Designing a minibinder against a halobacterial output domain

This site posed a mixed chemical problem. A helix, a loop and a strand presented nonpolar side chains among charged ones, most of them acidic. A binder had to cover the greasy surface without stranding the nearby charges away from water or a partner. The target was a halobacterial output domain-containing protein from Halorubraceae, possibly just one domain of it. Nothing was tested at the bench: all structures and effects on binding were computed.

Target sequence: MSVTATGHAESPSQAVVEAVAEREGVDPTDLTVPLYDAVDPEALDAVVQEALKYDDPSFRIEFRYYGYTISVSADGSVEVSETA

Starting binder: MNKEIVKNLYEYLTLFTLRIRRLAESSGEDSDKELVKILKLVLDVIAQIISAYESGEESEEEAMRRFSIAMRILESAYEKLLEKIRERREKKQ

The two are predicted to dock like this:
């Protein structure tokens, strides 16, 4: 089952790191693979912020990070799922 | 969506990526480099949408909705980059 970590994260990229750390059971600073190996965090944040202007929940950015499939929705919510 | 449409989209993405790279090379501004990073990520999203549609993971309706939004974001970022470059050239004359 996927985990949604949203609400008070400062940015979508931070929300991704926090969600993965929660799944791994570690502090975000203890993750051994940095997010920028998978996606440019500044670009991720900028695209999500721009996507908010269209107010359409169908837009999402999907990528693999830390062995998970990450889905960041236009509203900034993050879904972390184990991939096949 | 059919195989020819997917091929045309792939060719379009390739050409657009080359144009973006040239624009980034002509710019020395950090804000332009940020816009180029946005463009590259959106192109990756478009490639993912095409792949998911080809594999049957998404319906044509879902793919078209996501593609439309991605294209609007891409066009907006591209127009912003062109406008910044144009303004700098006019100031230097």
């Amino acid at each position: 089952m996927s985990v949604t970590a949203t609400g008070h994260a400062e940015s979508p990229s931070q929300a991704v790191v926090e969600a993965v750390a929660e799944r791994e059971g570690v502090d975000p600073t203890d993750l051994t693979v940095p997010l920028y190996d998978a996606v440019d965090p500044e670009a991720l944040d900028a695209v999500v912020q721009e996507a908010l202007k269209y107010d359409d929940p169908s837009f999402r950015i999907e990528f693999r990070y830390y062995g998970y499939t990450i889905s960041v929705s236009a509203d900034g919510s993050v879904e972390v799922s184990e991939t096949a | 969506m059919n195989k020819e449409i997917v091929k045309n989209l792939y060719e379009y993405l390739t050409l657009f990526t080359l144009r973006i790279r040239r624009l980034a090379e002509s710019s020395g501004e950090d804000s332009d480099k940020e816009l180029v990073k946005i463009l590259k990520l959106v192109l990756d999203v478009i490639a993912q949408i095409i792949s998911a549609y080809e594999s049957g993971e998404e319906s044509e309706e879902e793919a078209m909705r996501r593609f439309s939004i991605a294209m609007r974001i891409l066009e907006s970022a591209y127009e912003k980059l062109l406008e910044k470059i144009r303004e700098r050239r006019e100031k230097k004359q």

The binder met the target mainly through its second and third helices. Its I38, L41, V42, V45, I69 and I73 covered a surface that included target V47, F59 and I61, with polar contacts around them. Each variant was made from, and compared with, the best design so far, called the template. Substitutions always refer to the binder.

S76K, in the third helix, was predicted to boost binding. The serine had hydrogen-bonded to target E50, whereas the lysine lay against that glutamate and formed a salt bridge. The charge pairing probably outweighed the cost of approaching the target's positive K53. This variant became the template.

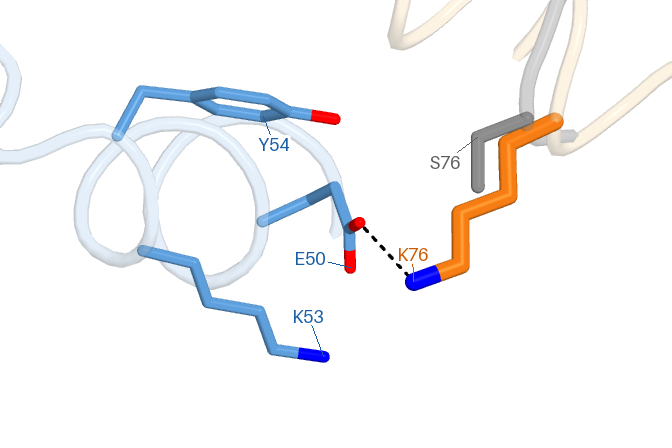
S76K beside target E50, K53 and Y54, with the old side chain in gray, the new one in orange and target residues in blue. Dashes in these pictures mark polar contacts in a single prediction; the discussion ignores those that don't recur across predictions.

With D32E+E34L in the second helix, the modelled interface improved. Position 32 made no lasting contact in either form. Binder E34 had sat near the like charges of target D40 and E42, and leucine rested against E42 instead. Relief of repulsion was a plausible explanation, although the substitutions were not tested apart. Both were carried forward.

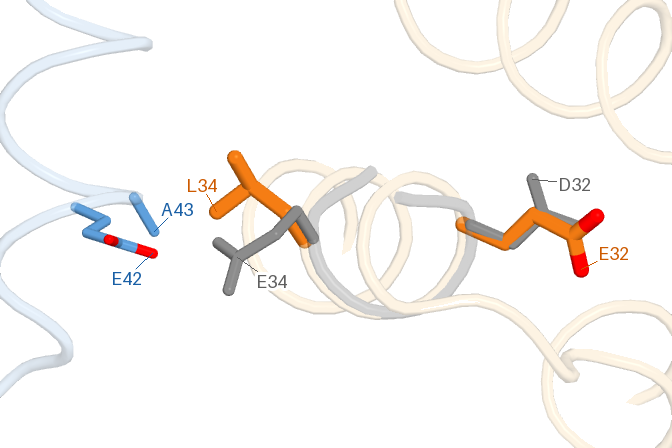
E34L and D32E, shown with target E42 and A43.

For A70P+I73W, in the third helix, predicted binding was far weaker. Binder I73 had fitted among target E50, A51, Y54 and F59, but tryptophan kept only F59, and the binder docked differently. Position 70 lost its faint touch on F59. The indole may have been too bulky, and proline can disturb a helix, so either could have contributed. The template was retained.

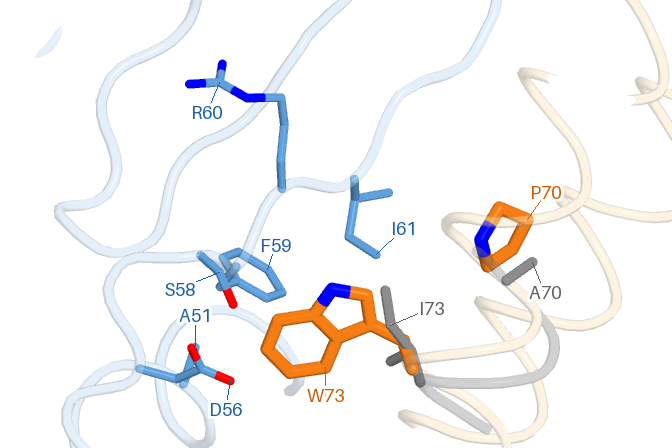
I73W and A70P with target residues including A51, F59 and I61, the old binder laid onto the new pose.

R66L+A70P left predicted binding about the same and was not adopted. Leucine still lay against target S58 but lacked the arginine's hydrogen bond to its backbone. P70 settled against target F59, while small gains and losses occurred along the helix. Since proline was tolerated here, tryptophan looked the likelier source of trouble in A70P+I73W.

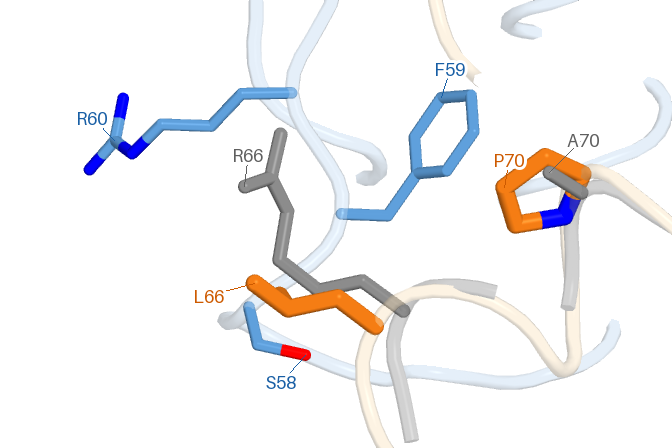
R66L and A70P near target S58, F59 and R60.

K7R made no appreciable difference to the modelled interface. Neither side chain at this first-helix position held a contact with the target, and the charge was conserved. The lysine stayed.

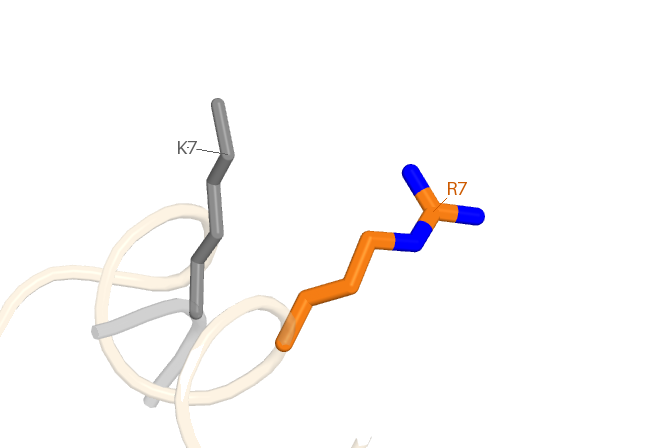
K7R, with no target residue close enough to be drawn.

L41Y was predicted to diminish binding sharply. This second-helix leucine had nestled among target V39, A43, L44, V47 and I61, and with tyrosine the binder could not be placed reliably. A snug nonpolar hollow probably had neither room for the ring nor a partner for its hydroxyl. The substitution was discarded.

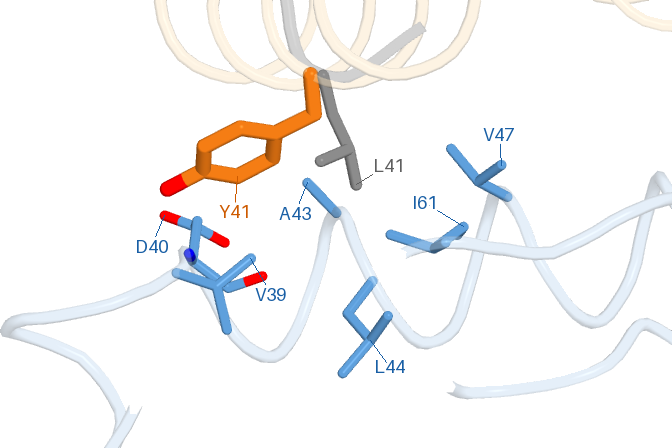
L41Y laid onto the earlier pose, among target V39, D40, A43, L44, V47 and I61.

Under V42Y, the modelled interface deteriorated greatly. The tyrosine still touched target V47, as valine had, but the binder shifted. Its R65, I69 and I73 lost contacts with target D56, F59 and A51, respectively. The larger residue seemed to act as a wedge, prying the third helix out of position. Valine was kept.

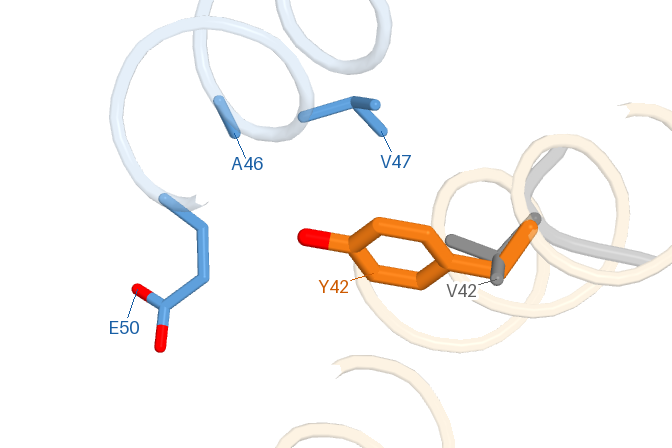
V42Y next to target A46, V47 and E50.

Predicted binding was essentially unchanged by R66A+R72P. Alanine stayed against target S58 and hydrogen-bonded to it through its own backbone, suggesting that position 66 did not need a long side chain. Proline only grazed target Y54, on which R72 had rested. Neighboring contacts rearranged without net benefit, and the template stood.

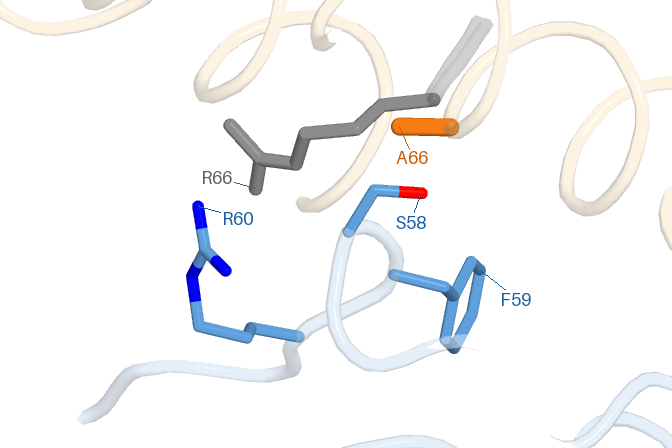
R66A beside target S58, F59 and R60.

L34W+L41T gave much weaker predicted binding and was set aside. No dependable pose remained to replace the one in which binder L34 touched target E42 and L41 filled its hollow. Threonine was probably too short and polar for that hollow, though the large tryptophan may have shared the blame.

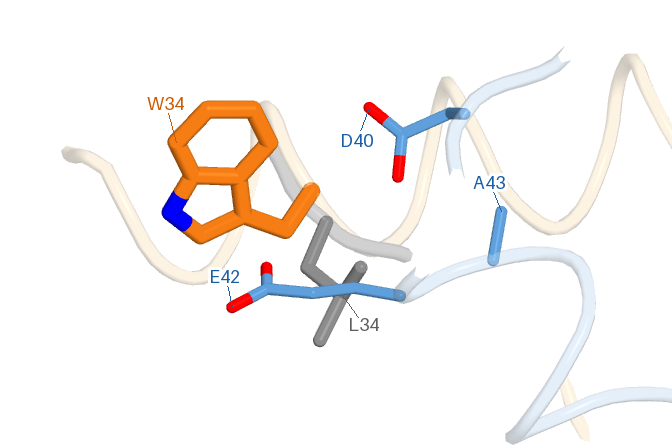
L34W laid onto the earlier pose, near target D40, E42 and A43.

L34R+R65I+R66Q+K76Y was predicted to diminish binding. R34 lost the leucine's contact with target E42, I65 scarcely reached target D56, and Q66 gave up the hydrogen bond to target S58. Y76 still lay against target E50 but could not form a salt bridge. Several contacts at the rim thus loosened together, and no single loss could be held responsible. None of these substitutions was kept.

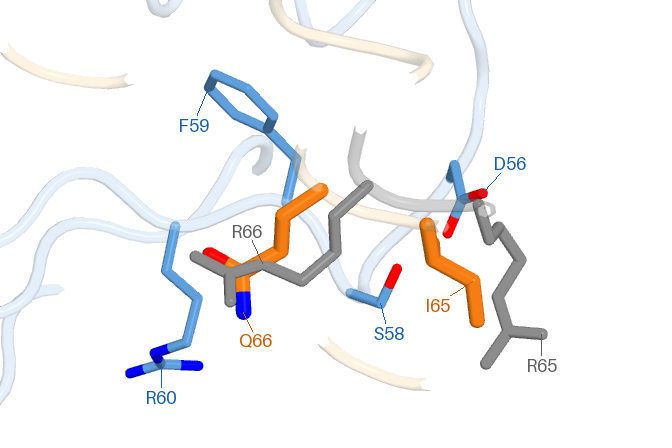
R66Q and R65I with target D56, S58, F59 and R60.

The modelled interface improved with M1S+E58D, which became the template. The first residue stayed clear of the target. In the loop between the second and third helices, binder D58 formed a salt bridge with target R60. E58 had made that pairing in the starting design but no longer held it in the template. The shorter acid may have presented its charge more steadily, although its effect was not isolated.

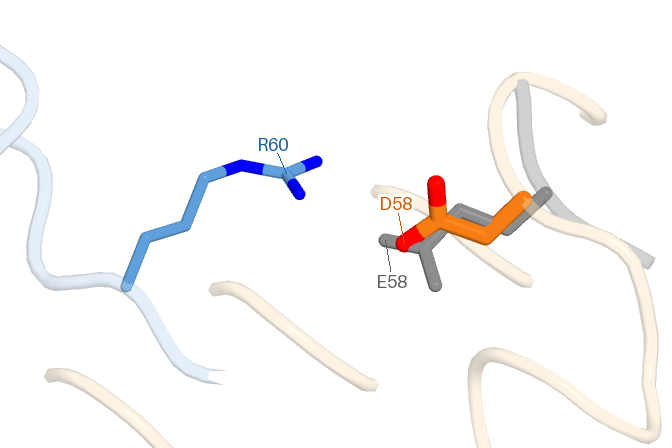
E58D with target R60.

R19A+K37R+R66A+R72N was predicted to boost binding, and all four were carried forward. Position 19 lay away from the interface. Binder K37 had paired with target D40, while arginine, with its broad guanidinium group, bridged both D40 and E42. A66 kept contact with target S58 and removed a positive charge near target R60, which gained a salt bridge from binder E57. N72 only brushed target Y54. Better charge matching was a reasonable reading, but the credit belonged to the set.

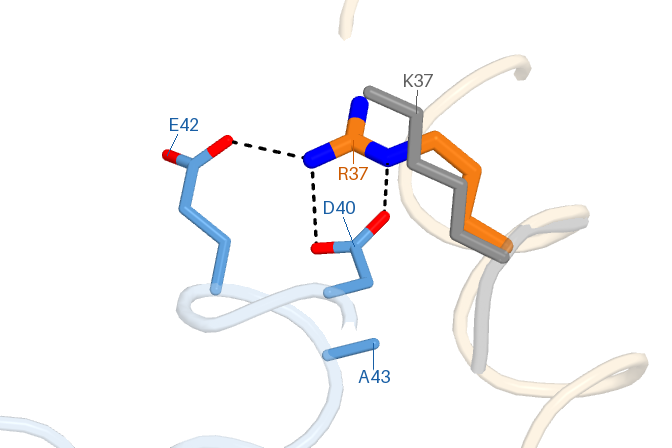
K37R facing target D40, E42 and A43.

With A66S+I73L, predicted binding was weaker and the binder took up a different pose. Serine left target S58 and barely reached E62. Leucine traded the isoleucine's contacts with target E50 and A51 for V47 and I61, keeping F59. Side-chain shape at 73 may have mattered as well as greasiness, though serine could also have prompted the move. The template did not change.

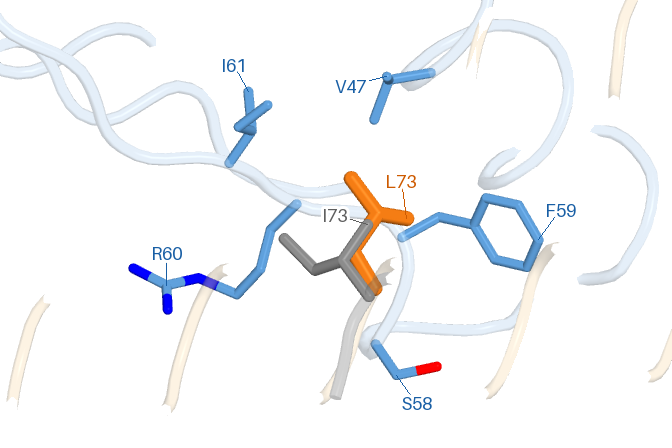
I73L with target V47, S58, F59, R60 and I61, the old binder laid onto the new pose.

S27A+D44T produced stronger predicted binding and became the template. Neither the loop position 27 nor the second-helix position 44 held a contact with the target before or after, so the contacts did not explain the gain. Removing an acid from a binder facing an acidic protein might have helped.

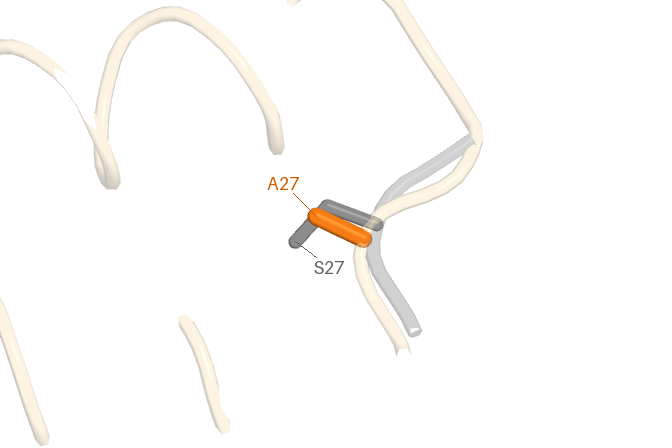
S27A, with no target residue near enough to be shown.

The modelled interface deteriorated severely with I73M+K76E, and no trustworthy pose emerged. Binder I73 had fitted against target E50, A51 and F59, and K76 had paired with E50. Glutamate would be expected to turn that attraction into repulsion, while flexible methionine may have held the nonpolar contact less well. Both were rejected.

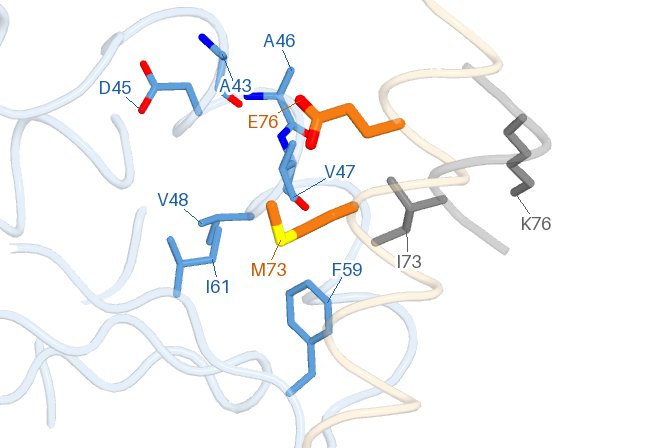
I73M and K76E laid onto the earlier pose, with target residues including A46, V47, F59 and I61.

R37V+R65L+I69F+K76R was predicted to diminish binding drastically, leaving the binder without a convincing placement. Valine and leucine could not reproduce the salt bridges from binder R37 to target D40 and E42 and from R65 to target D56. Phenylalanine added bulk where I69 had met target Y54, D56 and F59, while R76 at least conserved the charge. The causes could not be separated, and the template remained.

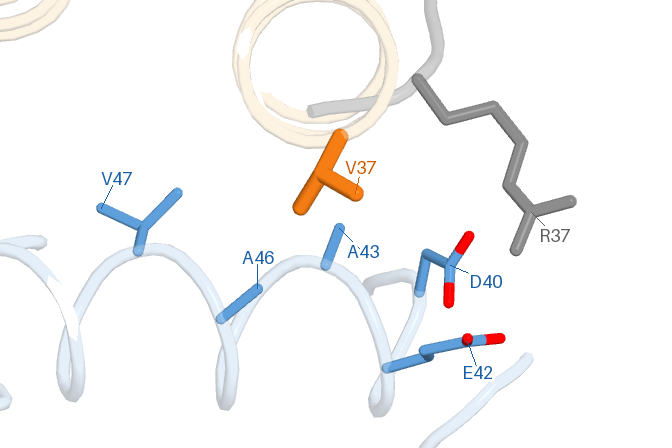
R37V with target D40, E42, A43, A46 and V47.

For I38L+A66T, predicted binding fell steeply and the pose became uncertain. Binder I38 had rested on target A43 and A46, and A66 against target S58. Leucine moved a branch point and threonine added one, so either might have spoiled a close fit. Neither was retained.

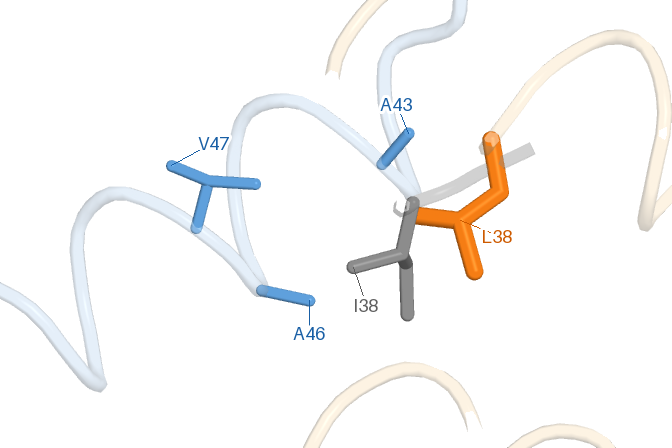
I38L near target A43, A46 and V47.

V42A made predicted binding far weaker and was dropped. Valine had covered target V47, and with alanine no reliable pose was found. Taken with V42Y, this suggested a narrow size requirement: alanine left too little to make the contact, and tyrosine displaced the binder.

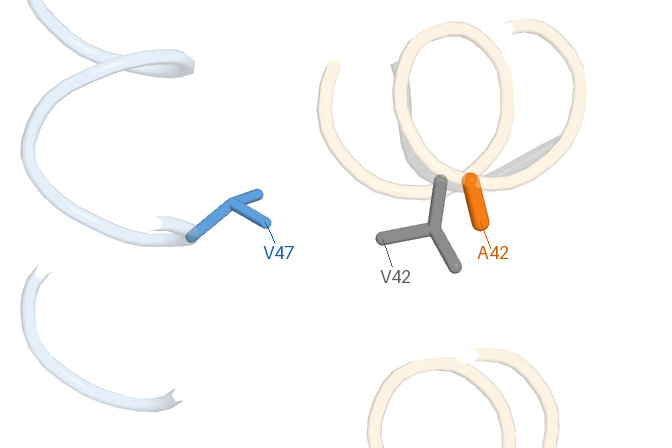
V42A laid onto the earlier pose, beside target V47.

The best design overall was the template reached with S27A+D44T. It carried M1S+R19A+S27A+D32E+E34L+K37R+D44T+E58D+R66A+R72N+S76K, and its predicted binding was far stronger than that of the start, with a confidently modelled interface.

Final binder: SNKEIVKNLYEYLTLFTLAIRRLAESAGEDSEKLLVRILKLVLTVIAQIISAYESGEDSEEEAMRAFSIAMNILEKAYEKLLEKIRERREKKQ

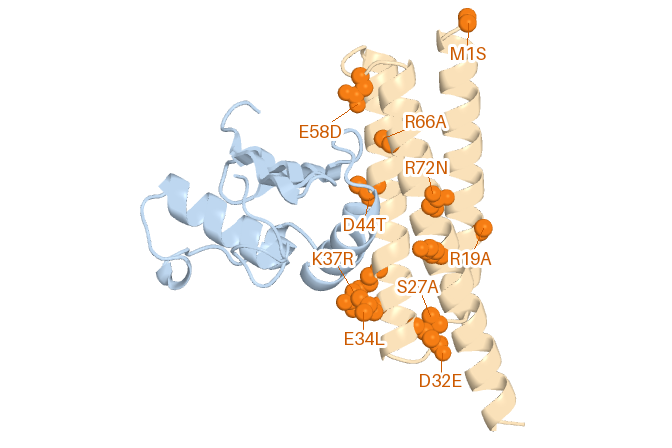
The whole final complex, with the target in pale blue, the binder in pale orange and side chains that differ from the start as orange spheres.

The predictions favored a center of medium-sized aliphatic side chains. Binder L41 sat among target A43, L44, V47 and I61, and V42 covered target V47; these had the clearest support, from single substitutions. Binder I38 on target A43 and A46, I69 on Y54 and F59, and I73 on E50, A51 and F59 also seemed best left alone, though they were only changed in combinations. Binder V45, against target F59 and I61, and Q48, hydrogen-bonded to the backbone of target E62, were never varied.

Around that center, the predictions favored complementary charges: lysine at binder 76 for target E50, arginine at 37 for D40 and E42, arginine at 65 for D56, and acids at 57 and 58 for R60. Leucine suited position 34 and alanine sufficed at 66. They argued against aromatic bulk in the center, shrinking V42, placing acids opposite the target's acids, and giving up the salt bridges at the rim.